Designing a minibinder against a DUF2268 protein

An asparagine stands out among the isoleucines of a largely hydrophobic helix in the target, a DUF2268 domain-containing protein from Megamonas hypermegale. A 71-residue, three-helix binder lies against this surface. All structures and outcomes here come from computation, and no affinity has been measured.

Target sequence: MKIFRLKLALNIELINLSIKYNTNLPKLVLGKKEGPYIGHYDYLNHVILLDPNKLHGQKEFFNALHHEFRHHWQWTHRHKDYMWWMDHYDELYKELYWFAPIEIDARLFASNKESYNGEVFDILPIEKVEQAYQQGFLMDACKSLADVLAQNY

Starting binder: DYKKQLKKNKAIVKVLKGEKSDDPDMKKALKKAEDAVKKMEKAGEKNYKETDKDFQTPIDKILSAAYKADQ

The asparagine is target N16, which initially hydrogen-bonds to binder K8. Target L8, I12, I15 and I19 offer a nonpolar strip, with R5 and K7 adding charge at one end. Below, residues belong to the binder unless marked as the target's. Each variant is built on the current lead and compared with it.

Variant 1. A66->S + Y67->H changes two helix 3 residues that only graze target R5 and Q58, respectively. Predicted affinity rises, and this becomes the current lead. H67 now rests against target M1, while S66 still only brushes target R5. Either mutation could be responsible.

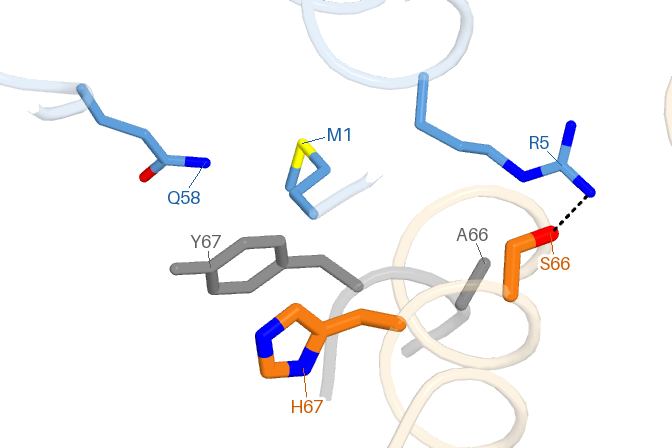
A66->S + Y67->H near target M1, R5 and Q58, with old side chains gray, new ones orange and target residues blue. Here and below, any dashes link polar atoms that lie close in one sampled model; the text counts only contacts that most of the models share.

Variant 2. K8->R replaces a helix 1 lysine that, in this lead, lies across target I15 and I19. Predicted affinity is essentially unchanged, so the lead stays. Arginine hydrogen-bonds to target N16 and still touches target I19, but leaves target I15. The gain and loss may cancel.

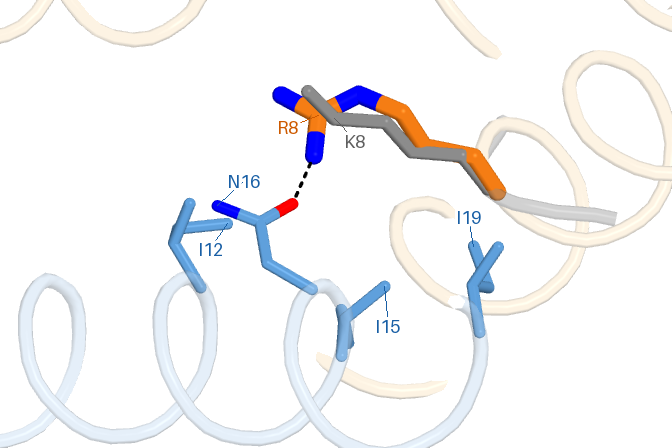
K8->R beside target I12, I15, N16 and I19.

Variant 3. K4->E + E19->R reverses two charges on helix 1, where K4 leans on target I19 and E19 forms a salt bridge with target K7. The variant is expected to be a much weaker binder. No reliable pose emerges. Placing arginine opposite a lysine plausibly turns attraction into repulsion, though K4->E may also contribute.

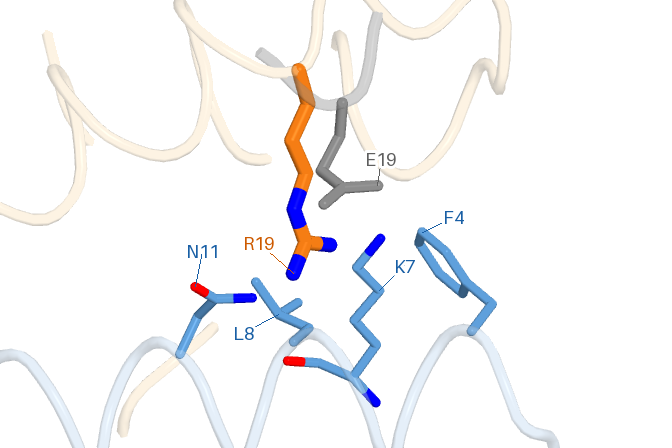
E19->R near target F4, K7, L8 and N11.

Variant 4. K8->V + D70->W alters the lysine covering target I15 and I19 and a helix 3 aspartate that skims target M1. Predicted affinity falls sharply, and the binder has no dependable placement. Valine lacks lysine's reach and polar tip, and tryptophan adds considerable bulk, but their effects cannot be separated.

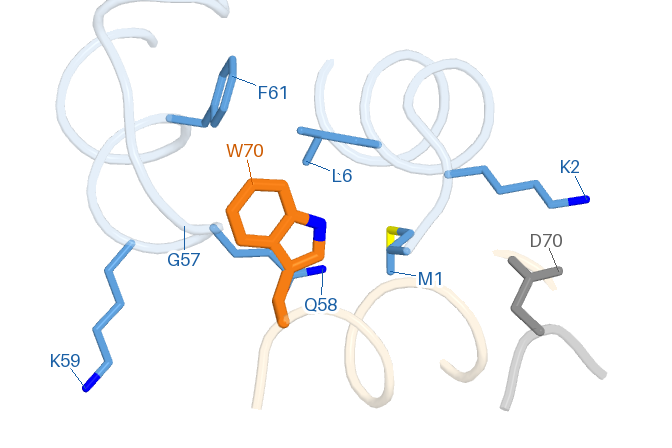
D70->W laid onto the earlier pose, near target M1, K2, L6 and Q58.

Variant 5. A11->L + L16->I changes two helix 1 positions: A11 contacts target I15, and L16 hardly reaches target L8. Predicted affinity rises greatly, making this the current lead. L11 spans target I15 and L25, while I16 remains at the fringe of target L8. Elsewhere, I59 gains target L8, K7 loses target I19 and L63 loses target A9. Leucine probably buries more nonpolar surface than alanine, although the pair shares the credit.

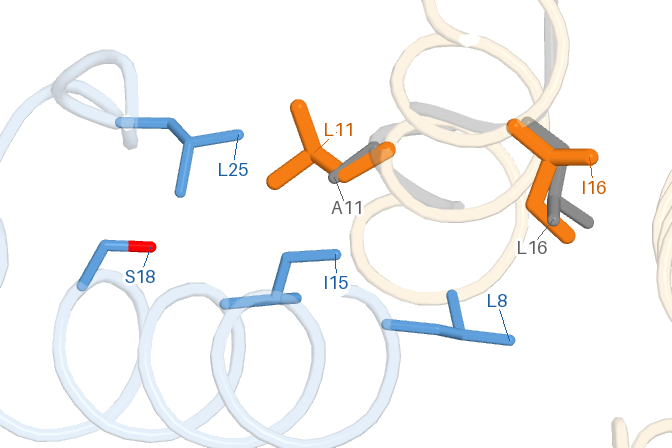
A11->L + L16->I with target L8, I15, S18 and L25.

Variant 6. S66->A removes a hydroxyl that, in the new lead, hydrogen-bonds to target R5. This variant is expected to be a weaker binder, and serine stays. Alanine merely grazes target Q58, although L63 gains contact with target I12. The missing hydrogen bond is the likely cost.

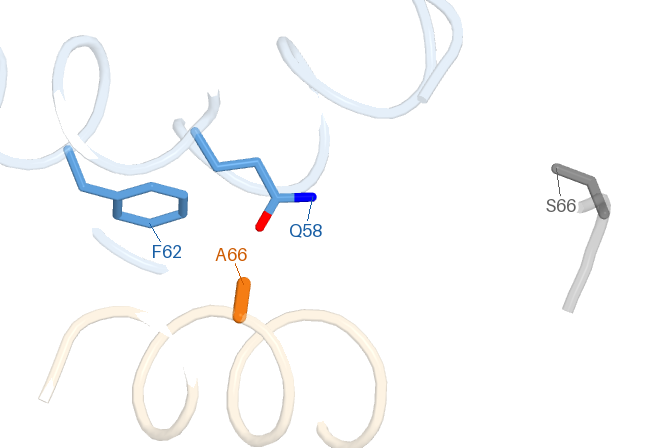
S66->A near target Q58 and F62, with the old binder laid onto the new pose.

Variant 7. K8->V + D23->Y replaces the lysine, now touching target I15 and I19 and bonded to target N16, and a loop aspartate lying against target F4. Predicted affinity falls steeply. Valine keeps both isoleucine contacts but cannot make the hydrogen bond, and tyrosine scarcely meets target M1. M26 and I59 also leave target L8, and L11 leaves target L25. Both the lost bond and the looser packing may matter.

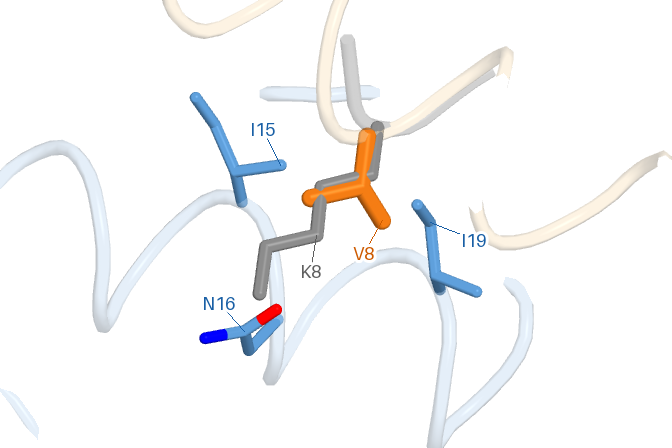
K8->V beside target I15, N16 and I19.

Variant 8. K8->Q + S66->W changes the hydrogen-bond partners of target N16 and R5 together. A far weaker binder is expected, and no convincing pose is found. Glutamine can hydrogen-bond but is shorter than lysine and uncharged, while tryptophan may crowd the space serine occupies. Neither is tested alone.

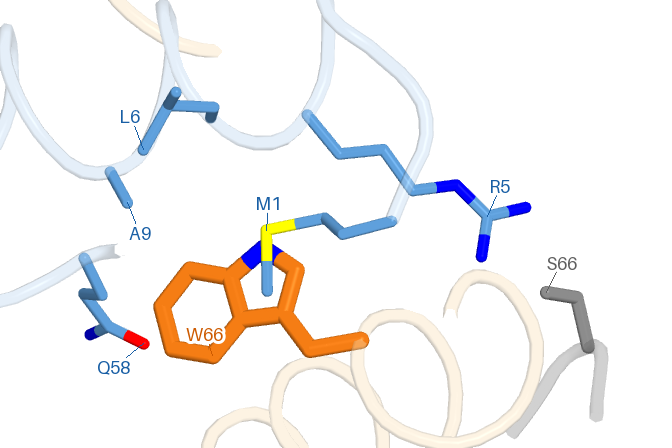
S66->W laid onto the earlier pose, near target M1, R5, L6, A9 and Q58.

Variant 9. K4->W + K7->Q mutates two helix 1 lysines: K4 rests on target I19, and K7 brushes target I19 and T23. Predicted affinity falls a long way. W4 keeps the contact with target I19, and Q7 stays peripheral. Farther off, I12 gains target I15, but L11 loses target L25 and I59 loses target L8 and I12. The cost may lie in this rearranged packing.

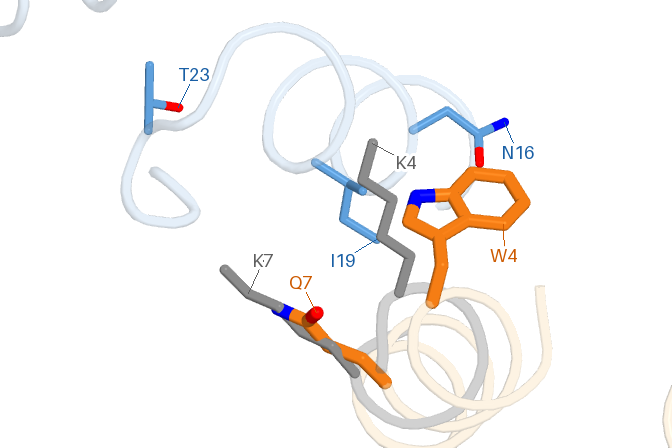
K4->W + K7->Q near target N16, I19 and T23.

Variant 10. K8->I + I12->W exchanges the partner of target N16 and the helix 1 isoleucine that meets the target's own I12. The result is expected to be a much weaker binder, and its position is unresolved. Isoleucine offers no polar tip, and tryptophan may be too large for the middle of the interface.

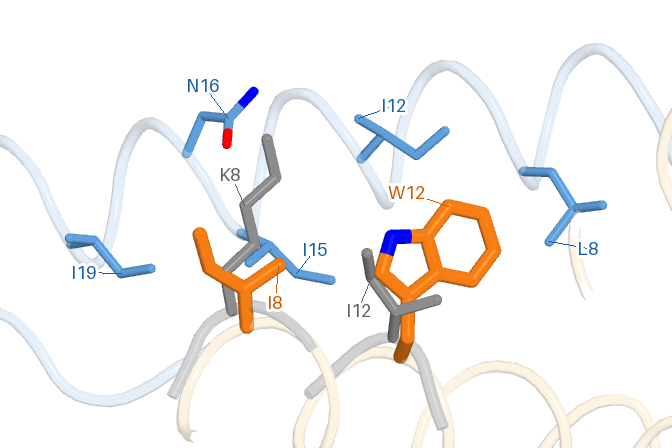
K8->I + I12->W with target L8, I12, I15, N16 and I19.

Variant 11. M26->N replaces a helix 2 methionine nestled against target F4 and L8. Predicted affinity falls. Asparagine keeps only target F4, the binder shifts, I59 and L63 lose target L8, and L11 loses target L25. A short polar side chain seems a poor substitute in this hydrophobic cluster.

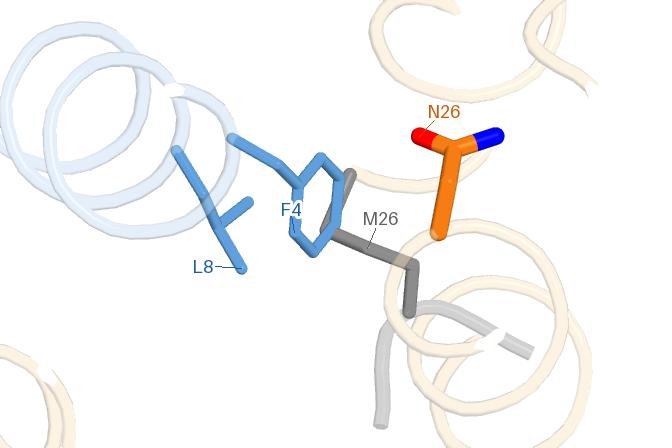
M26->N beside target F4 and L8.

Variant 12. K8->R + L11->A changes the lysine contacting target I15, N16 and I19 and the leucine bridging target I15 and L25. A weaker binder is expected. Arginine retains all of lysine's contacts, whereas alanine reaches only target I15, and S66 loses its bond to target R5. That pattern points tentatively to the smaller side chain at position 11.

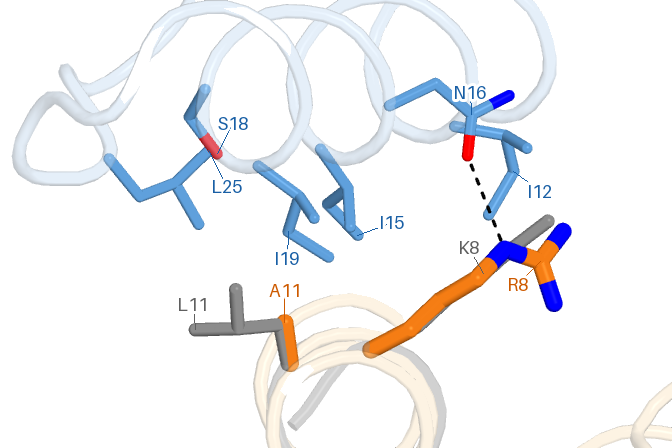
K8->R + L11->A with target I15, N16, I19 and L25.

Variant 13. L63->Q swaps out a helix 3 leucine that sits on target L8. Predicted affinity falls heavily. In a shifted pose, glutamine touches target A9 and I12 and hydrogen-bonds to the backbone of target A9. Binder I12 loses target I12, and S66 loses its bond to target R5. One new hydrogen bond apparently cannot repay the disturbed packing.

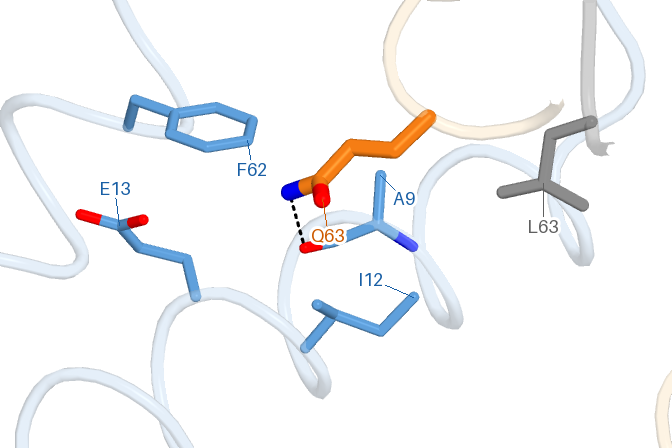
L63->Q near target A9, I12, E13 and F62, with the old binder laid onto the new pose.

Variant 14. K8->R alone replaces the lysine that touches target I15 and I19 and bonds to target N16. Predicted affinity rises, and the variant becomes the current lead. R8 keeps target I15 and N16, while K7 takes over target I19. I12 gains target I15 and L63 gains target A9, though L11 loses target L25, D23 loses target F4 and D25 loses a salt bridge to target R5. These trades do not clearly explain the gain. Comparison with variant 2 suggests that arginine's value depends on its surroundings, and comparison with variant 12 supports leucine at position 11.

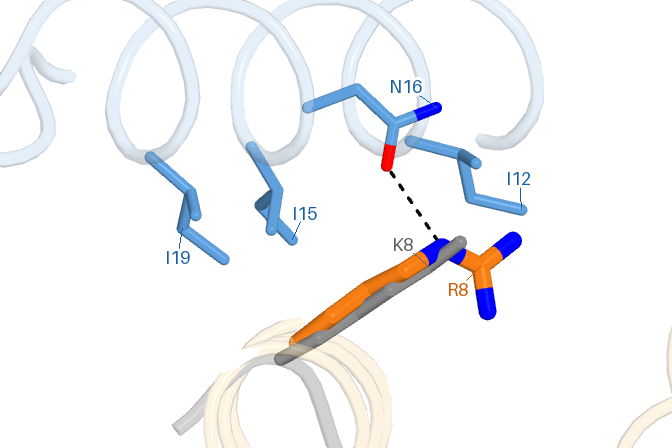
K8->R among target I12, I15, N16 and I19.

Variant 15. I16->L restores the starting residue where isoleucine now presses on target L8. Predicted affinity falls dramatically. Leucine touches the same residue; M26 gains target L8 and I59 gains target I12, while I12 loses target I15. Contacts alone hardly account for this, but isoleucine's branching near the backbone may seat helix 1 better.

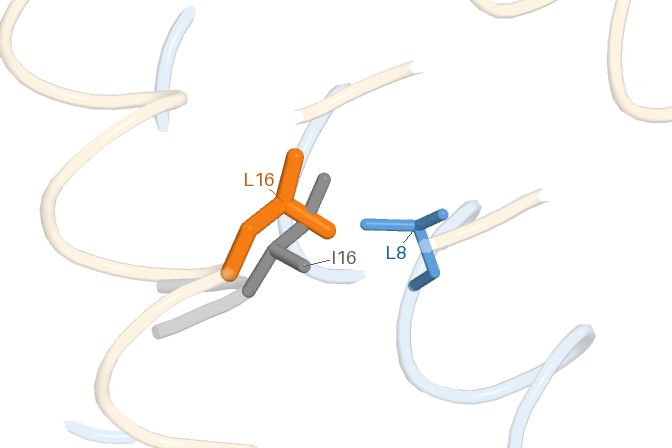
I16->L beside target L8.

Variant 16. I16->L + H67->E changes the isoleucine on target L8 and a histidine that now has no consistent partner. This variant is expected to be a far weaker binder, so the lead stands. L16 still meets target L8, and E67 finds no lasting contact. Despite gains elsewhere, both R8 and I12 lose target I15. Variant 15 suggests that I16->L is enough to explain the fall.

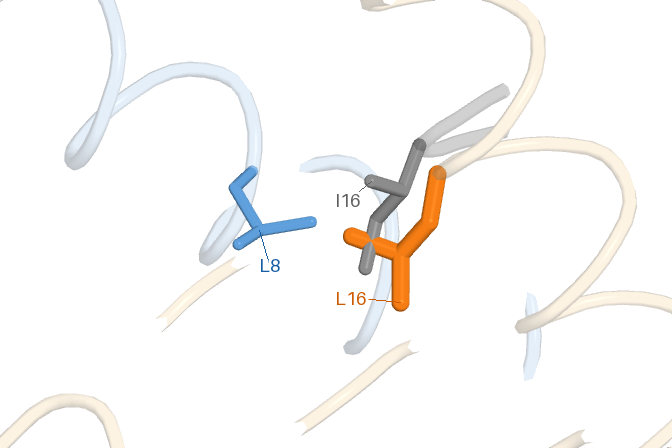
I16->L next to target L8.

The best design is variant 14, carrying K8->R + A11->L + L16->I + A66->S + Y67->H. Its interface is confidently modelled, and it is expected to be a much stronger binder than the starting design.

Final binder: DYKKQLKRNKLIVKVIKGEKSDDPDMKKALKKAEDAVKKMEKAGEKNYKETDKDFQTPIDKILSASHKADQ

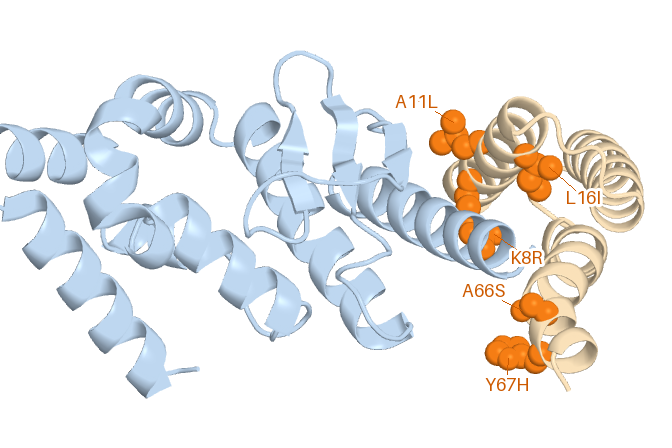
The final complex, with the target pale blue, the binder pale orange and side chains that differ from the start as orange spheres.

The predictions favor close hydrophobic cover of the target's helix: leucine at binder position 11 against target I15, isoleucine at 16 and leucine at 63 against target L8, and methionine at 26 against target F4. I12, V15 and I62 complete this face. Position 8 suits a long, basic side chain that bonds to target N16, preferably arginine in the final setting. Serine is preferred to alanine at 66, although its bond to target R5 does not appear in the final model. Acidic E19 and D23 pair with target K7 and R5, while K4 and K7 cover target I19.

The predictions argue against polar replacements at 26 and 63 and against leucine at 16. Shortening position 8, reversing charges and introducing large aromatics also fare badly, though only in paired mutations, which leaves their individual costs uncertain.